Engineer: The target is the sulfur carrier protein FdhD from Verrucomicrobiota: MGASPLGFYCLIVSEKEIREIRSTTVRSRILRVDGGKSRPEEDRLSVEEPLEIAVQSGRETLPLGVAFRTPGDDEALVLGMLHNEGVIKAYADVVSIRFTQEKGATMPAWRAMAKVKDHVSFDTERHSRAFPISSACGACGKSALESLRIEKEDRFHDACGPRFSEALLLDLPRRLEEQQSDFQRTGGLHAAARFNGDGRLIAAAEDIGRHNAMDKLVGAWLRDGGKEPWDEQAILYSGRLGYDLMQKALAAGCPLLVSIGAPSSFAVELATLFNVTLVGFLRGQRFNVYSSPQRIQFTD

The starting minibinder is: MILEFITKLVILKKSGDDDLELKIKLLAELAMEIQKYYYKSVREGNKEDARIAKILAFIANSLITEAVIKKLERR

Backbone model:
């Protein structure tokens, strides 16, 4: 049974079984310091664990890297990463995603092997550099705008829609919170969610990594058949809006992005260039509009 | 292409405010055309057109924002 001197063995499990086995939080003993007093307490921390990811086409295997993520929906994470980097266009491009865990190691590692159909082609050099671990050197000396991987097709049907009311935008965080009563609500997870124009929550995902939360959101959409296109929806983010999150939203085709956090200058530039309505600092009863305000129905 | 975009932006900027909803729609549609041309220019290595299209996209967005503000102020 042992395939190596270290006594490793693999347990193959479905994504559903992984969710049932792994908690999204872990308990930690701490010293709480408050008002000059210290006392021992137990705290709950969001899980961050490595997932090694590889893609297989025919007989070739391309290692993509390691994602540090919150377990619970690794299939959606992998699907979203592959889609957002242009490796796949639909769920049907994927034959299988297998998850294995090596036992007996000092730190057991999960691995994902995504087998794609033989006619799905990928550029080994381009795609191996698209993922977070390899990106540190691949973009040196290039403008972030020149590195965009947006296909040529029209992304938005309506230059002025969808229209979301001011009141609805302010209410989105509450609507998200109501639907996630069964999830662990820690201060350590980022959320990404999509809403239709009536304010209905379509889907949500959480992860300690904000990029992972967005990839999970896209991957779940692909897994459900790509129904309910994004061009009539808004995305709500819990974290900061940087270049990477903006590109993922552009690749998904969503024209309205809303964040509790701050946008970067690159995010505003991309939103302006691609006619995306960008809302930041959504807090309490206020928010800032950075671009394309025509998609917001303001109160009289 | 660039001259055409400039001409349309000038026409829309100079147009009256009799129908701000229509003005906003036309500006937003023009912004999308400029965005498509920007992307094309970058892909083709046309650095001068890409630079100019980027400026025009920012101008279009500013005009949209001004029109939205005017619409709100009339209420």
């Amino acid at each position: 049974m042992g395939a190596s001197p270290l006594g490793f063995y693999c347990l193959i499990v479905s994504e559903k079984e992984i969710r049932e086995i792994r908690s999204t939080t872990v308990r930690s003993r701490i010293l709480r310091v408050d008002g000059g007093k210290s006392r021992p307490e137990e705290d709950r921390l969001s899980v961050e664990e490595p997932l090694e990811i590889a893609v297989q086409s025919g007989r070739e295997t391309l290692p993509l890297g390691v994602a540090f993520r919150t377990p619970g929906d690794d299939e959606a994470l992998v699907l979203g990463m592959l889609h957002n980097e242009g490796v796949i266009k639909a769920y049907a491009d994927v034959v299988s995603i297998r998850f294995t865990q090596e036992k007996g190691a000092t730190m057991p590692a999960w691995r994902a092997m995504a087998k794609v159909k033989d006619h799905v082609s990928f550029d080994t050099e381009r795609h191996s550099r698209a993922f977070p671990i390899s990106s540190a050197c691949g973009a040196c000396g290039k403008s972030a705008l020149e590195s965009l991987r947006i296909e040529k097709e029209d992304r938005f049907h309506d230059a002025c829609g969808p229209r979301f009311s001011e009141a609805l935008l302010l209410d989105l965080p509450r609507r998200l919170e109501e639907q996630q009563s069964d999830f662990q609500r820690t201060g350590g997870l980022h959320a990404a969610a999509r809403f239709n124009g009536d304010g209905r929550l379509i889907a949500a995902a959480e992860d300690i990594g904000r990029h992972n939360a967005m990839d999970k959101l896209v991957g779940a959409w692909l897994r459900d058949g790509g129904k309910e296109p994004w061009d009539e929806q808004a995305i709500l983010y819990s974290g900061r809006l940087g270049y990477d999150l903006m590109q993922k939203a552009l690749a998904a085709g969503c024209p309205l992005l809303v964040s509790i956090g701050a946008p970067s200058s690159f995010a505003v530039e991309l939103a302006t260039l691609f006619n995306v309505t960008l809302v930041g600092f959504l807090r309490g009863q206020r928010f800032n509009v950075y671009s394309s305000p025509q998609r917001i129905q303001f109160t009289d | 292409m660039i001259l055409e975009f400039i001409t349309k932006l000038v026409i829309l900027k100079k147009s009256g405010d009799d129908d701000l909803e229509l003005k906003i729609k036309l500006l937003a549609e023009l912004a999308m055309e400029i965005q498509k041309y920007y992307y094309k220019s970058v892909r083709e290595g046309n650095k001068e057109d890409a630079r100019i299209a980027k400026i025009l996209a920012f101008i279009a967005n500013s005009l949209i924002t001004e029109a939205v503000i005017k619409k709100l102020e009339r209420r």

Where do they meet?

Analyst: The binder's second and third helices lie across a target helix bearing Thr272, Leu273 and Phe274, a loop around Ala159, and the stretch from Ser292 to Asp300. Every structure and binding effect we discuss is computed rather than measured.

Engineer: The first round changes binder Ala28 to Leu and Asn61 to Ser. Ala28, in helix 2, rests against target Ala159 and Gln294; Asn61, in helix 3, touches target Thr272 and hydrogen-bonds to Ser292. Is this a gain-of-binding variant?

Analyst: No, it is predicted to lose binding. No reliable pose emerges. Leucine may crowd a tight spot, or serine may fall short of the hydrogen bond.

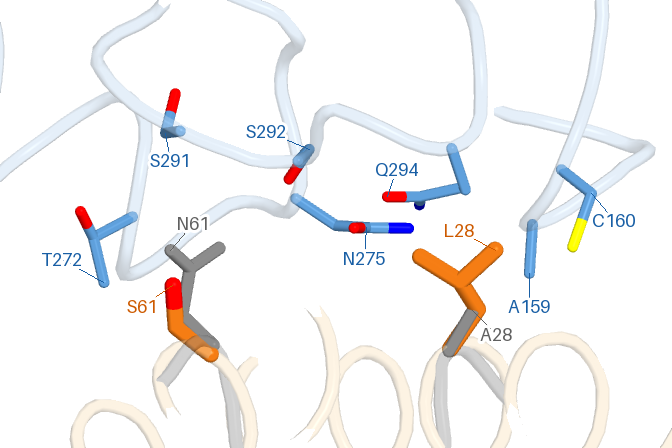
Ala28 to Leu and Asn61 to Ser are overlaid on the earlier pose, with old side chains gray, new ones orange, and target residues, including Ala159 and Ser292, blue. Dashes in these pictures mark polar contacts in a single prediction; only those that persist from model to model count as bonds in the text.

Engineer: Binder Ala57, in helix 3, just grazes target Thr272 and Leu273. Does Ala57 to Arg weaken or strengthen binding?

Analyst: It weakens predicted binding, and the binder's placement becomes uncertain. A long, charged side chain probably fits poorly beside the target's leucine. The starting design remains the incumbent.

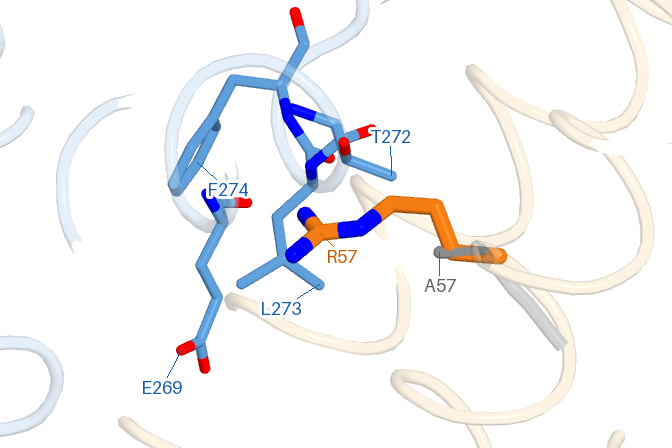
Ala57 to Arg is overlaid on the earlier pose near target Thr272 and Leu273.

Engineer: Binder Asp19, in a loop, has no lasting target contact. Tyr39, in helix 2, touches target Ile150 and hydrogen-bonds to its backbone. What is your verdict on Asp19 to Asn with Tyr39 to His: help, hindrance or neither?

Analyst: A help, by prediction, and both carry forward. His39 meets target Lys152, Phe156 and Phe274 and hydrogen-bonds to the Leu273 backbone. Binder Gln35 and Lys36 also gain target Phe156, though some neighbouring contacts lapse. The smaller polar ring plausibly suits this spot, but its effect isn't isolated.

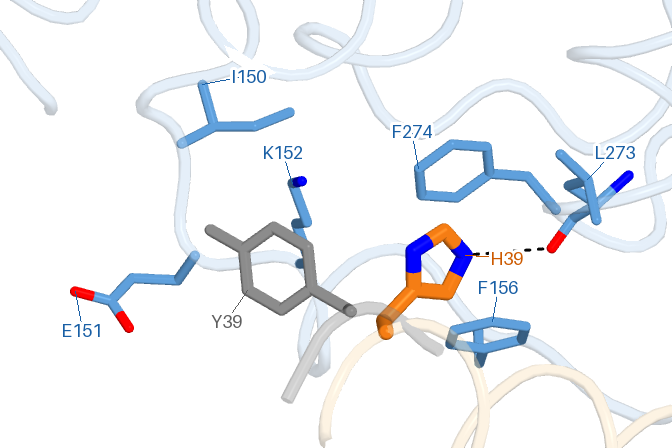
Tyr39 to His is shown with target Ile150, Phe156, Leu273 and Phe274.

Engineer: Next come Gln35 to Met and Arg43 to Asp, in binder helix 2. Gln35 touches target Phe156, Leu273 and Asn275 and hydrogen-bonds to the Thr272 backbone; Arg43 forms a salt bridge with target Glu153. True or false: this variant binds less tightly than the incumbent.

Analyst: True, it is expected to bind less tightly. There is no dependable pose, but methionine cannot donate that hydrogen bond, and aspartate could repel the glutamate.

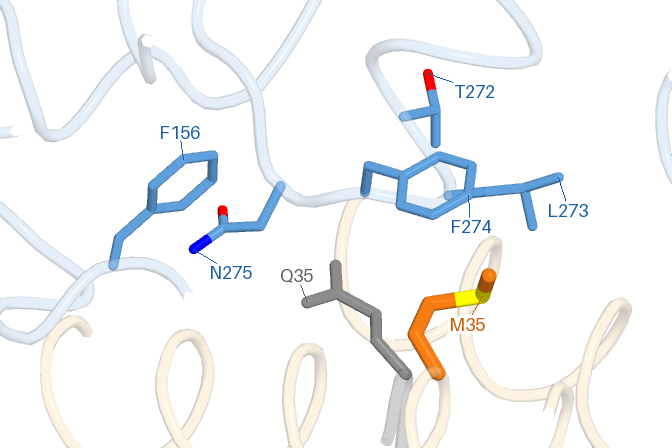
Gln35 to Met is shown with target Phe156, Thr272, Leu273 and Asn275.

Engineer: Binder His39 holds the target's Leu273 backbone amid Lys152, Phe156 and Phe274. Would His39 to Lys be an affinity-maturing change?

Analyst: No, it erodes predicted affinity and leaves the pose unresolved. Lysine can donate hydrogen bonds too, so histidine's compact shape or lack of a fixed charge may be what matters.

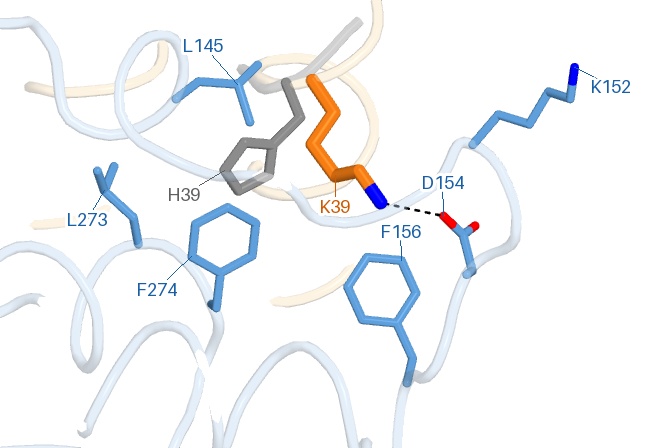
His39 to Lys is shown with target Lys152, Phe156, Leu273 and Phe274.

Engineer: Binder Ala57 still only brushes target Thr272 and Leu273. If I drop Ala57 to Val from the panel, do I miss a better binder?

Analyst: Yes, keep it; it is modelled to bind better and joins the incumbent. Val57 sits against both residues, and binder Val42 picks up target Arg149. A small hydrophobic branch seems to fill a gap that alanine leaves open and arginine doesn't suit.

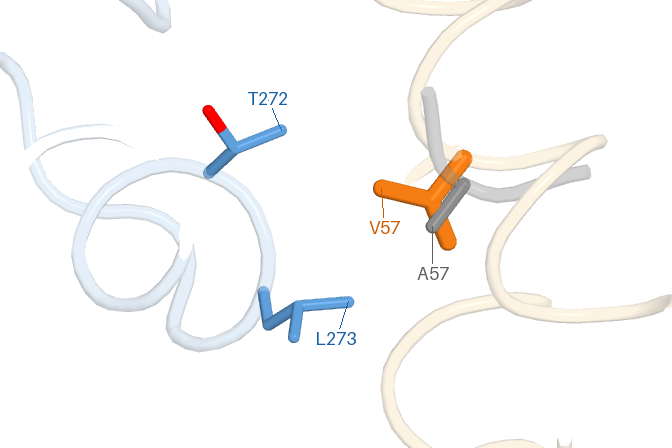
Ala57 to Val is shown with target Thr272 and Leu273.

Engineer: Binder Ala28 lies against target Ala159 and Gln294, and Phe58, in helix 3, against target Glu269 and Thr272. Should Ala28 to Leu with Phe58 to Trp count as a gain of binding?

Analyst: No, the computed loss is large, with no trustworthy pose. Both changes add bulk where the surfaces already meet, so crowding at either is plausible.

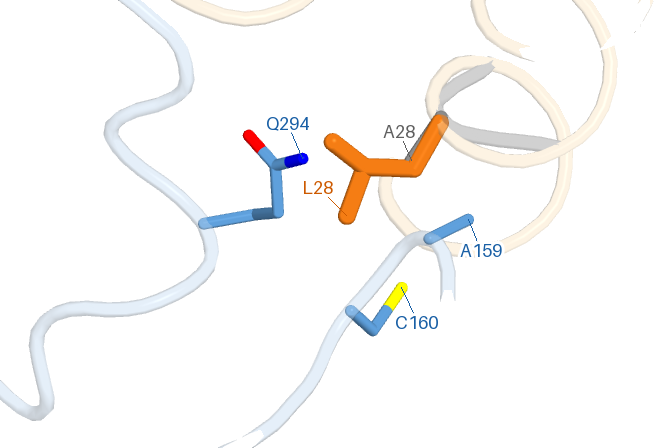
Ala28 to Leu is overlaid on the earlier pose near target Ala159, Cys160 and Gln294.

Engineer: Binder Gln35 bonds to the target's Thr272 backbone, while Ile64, in helix 3, contacts target Pro293 and Gln294. Does Gln35 to Leu with Ile64 to Tyr weaken or strengthen binding?

Analyst: It greatly weakens predicted binding, and no clear placement emerges. Leucine lacks the hydrogen-bonding amide, and tyrosine may be too large beside the proline. Either could be responsible.

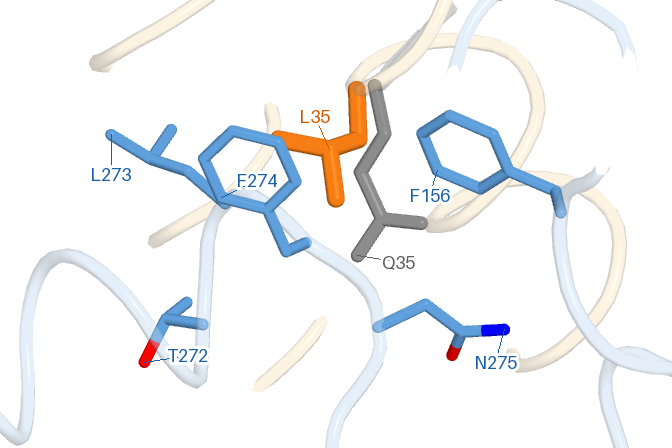
Gln35 to Leu is overlaid on the earlier pose near target Thr272, Leu273 and Asn275.

Engineer: Binder Met32, in helix 2, leans on target Phe156 and Ala159. Is Met32 to His a help, a hindrance or neither?

Analyst: A hindrance to modelled binding. His32 keeps target Phe156 but trades Ala159 for His157, and binder Gln35, His39 and Arg75 lose some packing. A rigid polar ring probably follows this loop less well than an aliphatic chain.

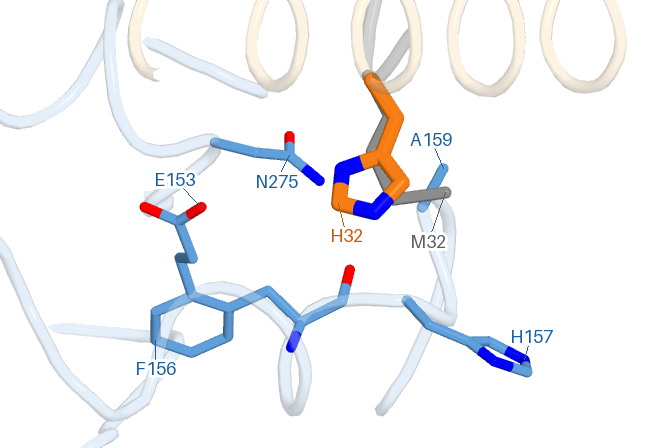
Met32 to His is shown with target Phe156, His157 and Ala159.

Engineer: This round pairs Lys25 to Glu with Val57 to Ala. Binder Lys25, in helix 2, touches target Cys160, and Val57 covers target Thr272 and Leu273. True or false: binding is looser than the incumbent's.

Analyst: True, as predicted here. Glu25 still reaches target Cys160, but Ala57 hardly meets its partners, and binder Arg43 loses its salt bridge to target Glu153. That fits valine's earlier benefit, though the charge reversal may contribute.

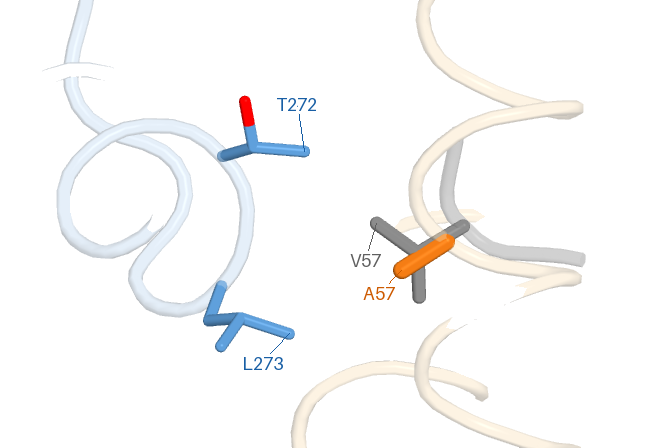
Val57 to Ala is shown with target Thr272 and Leu273.

Engineer: Binder Ala31, in helix 2, makes no consistent target contact. Would Ala31 to Gln mature affinity?

Analyst: Yes, computed affinity rises, and Gln31 carries forward. It only skims target Asn275, Ser292 and Gln294. An amide may suit those polar neighbours, but such faint contacts don't really explain the gain.

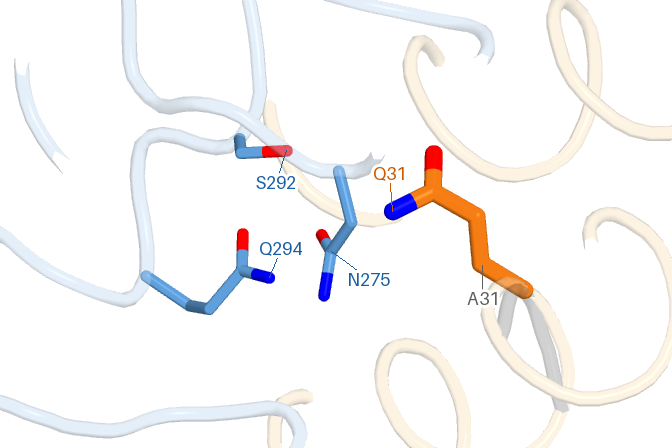
Ala31 to Gln is shown with target Asn275, Ser292 and Gln294.

Engineer: Binder Met32 now touches target His157 and Ala159. Would dropping Met32 to Tyr mean missing a better binder?

Analyst: No, drop it; predicted binding declines sharply. Tyr32 retains only target His157, while binder Gln35, His39 and Val57 all lose their packing against target Leu273. The bulky ring may prop the binder away from that helix.

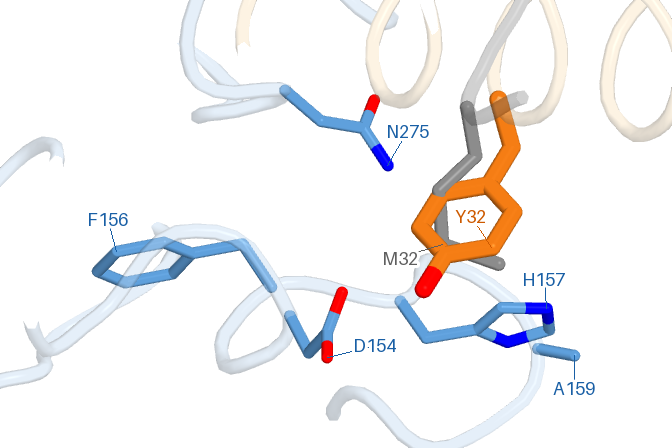
Met32 to Tyr is shown with target Phe156, His157 and Ala159.

Engineer: Binder His39 now contacts target Arg149, Leu273 and Phe274, keeping its backbone hydrogen bond; neighbouring Lys40 grazes target Glu153. Is His39 to Phe with Lys40 to Leu a gain-of-binding variant?

Analyst: No, it is predicted to bind far more weakly. Phe39 keeps only target Phe274, Leu40 finds no stable partner, and contacts thin along helix 2. Phenylalanine's inability to hydrogen-bond is a likely cause, although removing the lysine could also matter.

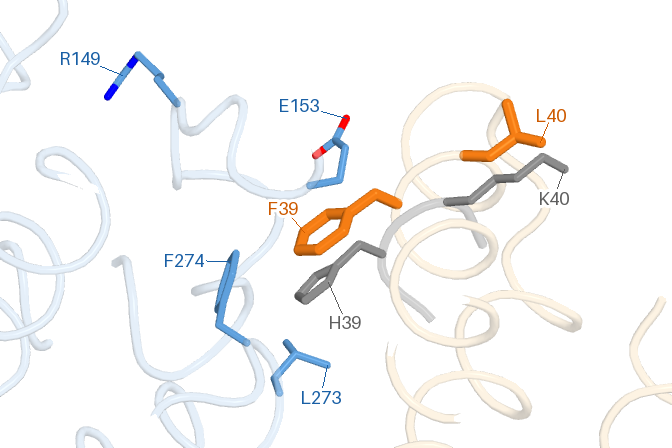
His39 to Phe and Lys40 to Leu are shown with target Arg149, Glu153, Leu273 and Phe274.

Engineer: Binder Gln35 bonds to the target's Thr272 backbone beside Leu273 and Asn275, and Ile64 rests on target Pro293 and Gln294. Does Gln35 to Phe with Ile64 to Leu weaken or strengthen binding?

Analyst: It weakens expected binding severely, leaving no credible pose. Losing the amide is again a suspect, but reshaping the side chain at position 64 may share the blame.

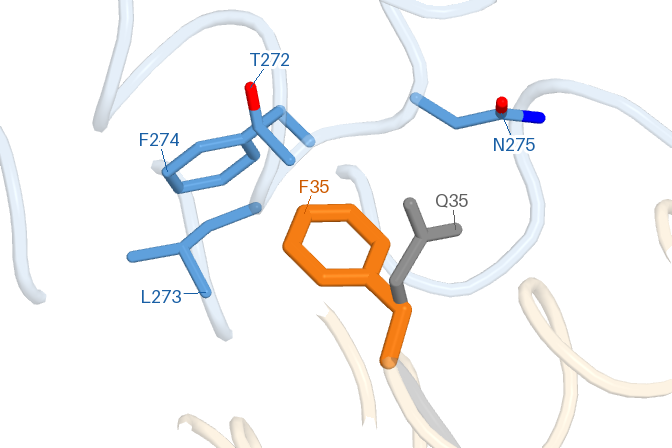
Gln35 to Phe is overlaid on the earlier pose near target Thr272, Leu273 and Asn275.

Engineer: Binder Met32 meets target His157 and Ala159, and Leu72, in helix 3, meets target Phe298. Your verdict on Met32 to Leu with Leu72 to Ile?

Analyst: A help to predicted binding, so both enter the incumbent. Leu32 nestles against target Phe156 and Ala159, Ile72 keeps target Phe298, and binder Gln31 gains a hydrogen bond to target Asn275. Compact, hydrophobic leucine may fit where the rings do not, though neither change is tested alone.

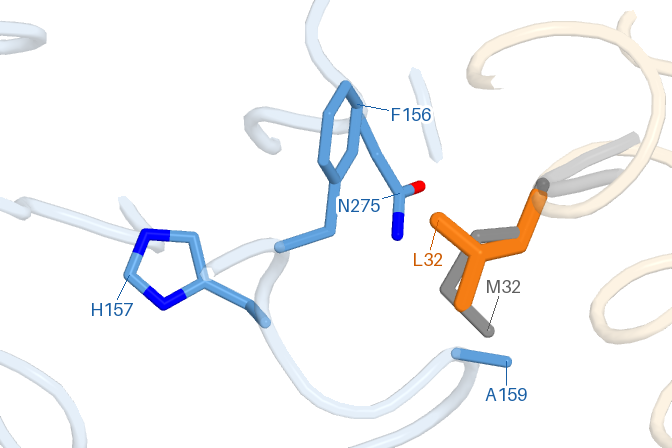
Met32 to Leu is shown with target Phe156, His157, Ala159 and Asn275.

Engineer: Now take Ala28 to Val with Asn61 to Gln. Binder Ala28 touches target Ala159 and Gln294; Asn61 touches target Thr272 and bonds to the Ser292 backbone. True or false: this binds less tightly than the incumbent.

Analyst: True, far less tightly in the prediction. Gln61 keeps those contacts and adds target Ser291, but Val28 loses target Ala159, and binder Gln31 and Gln35 lose their hydrogen bonds. Extra bulk at either site may shift helix 2.

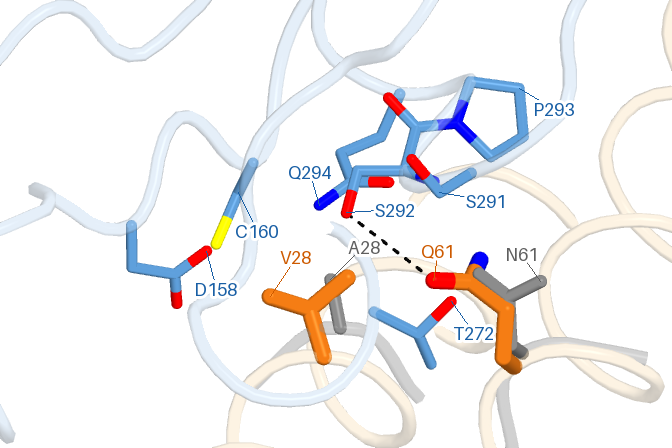
Ala28 to Val and Asn61 to Gln are shown with target Thr272, Ser291, Ser292 and Gln294.

Engineer: Which design is best overall?

Analyst: The one carrying Asp19 to Asn, Ala31 to Gln, Met32 to Leu, Tyr39 to His, Ala57 to Val and Leu72 to Ile. It is predicted to bind far better than the start, with a confidently modelled interface.

Its sequence is: MILEFITKLVILKKSGDDNLELKIKLLAELQLEIQKYYHKSVREGNKEDARIAKILVFIANSLITEAVIKKIERR

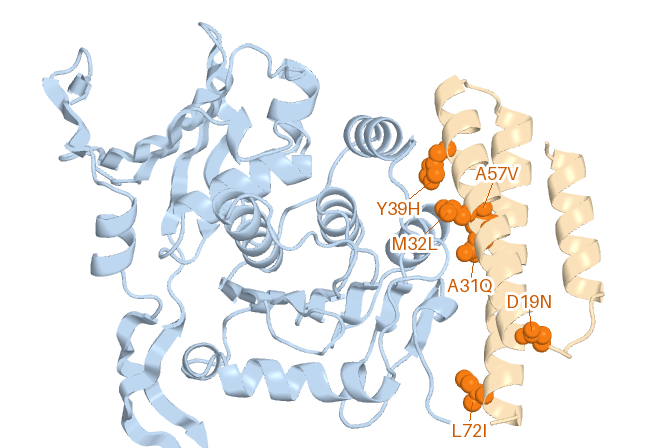
The final complex shows the target in pale blue and the binder in pale orange, with side chains that differ from the start as orange spheres.

Engineer: What does this target want from a binder?

Analyst: The predictions favor a polar core of contacts. Binder Gln35, His39 and Asn61 hydrogen-bond to the target backbone at Thr272, Leu273 and Ser292 respectively, and binder Gln31 bonds to target Asn275.

Around these, they favor modest hydrophobic side chains: binder Ala28 and Leu32 on the target's Ala159 loop, binder Val57 on target Thr272 and Leu273, and binder Ile64, Val68 and Ile72 along target Pro293 and Phe298. Binder Tyr38 and Phe58 cover target Leu273, while binder Arg43 and Lys54 pair with target Glu153 and Glu269, though none of these is probed alone.

They disfavor histidine or tyrosine at binder position 32, lysine at 39 and arginine at 57. On evidence from paired changes only, they also discourage enlarging Ala28 or putting nonpolar side chains at 35 and 39.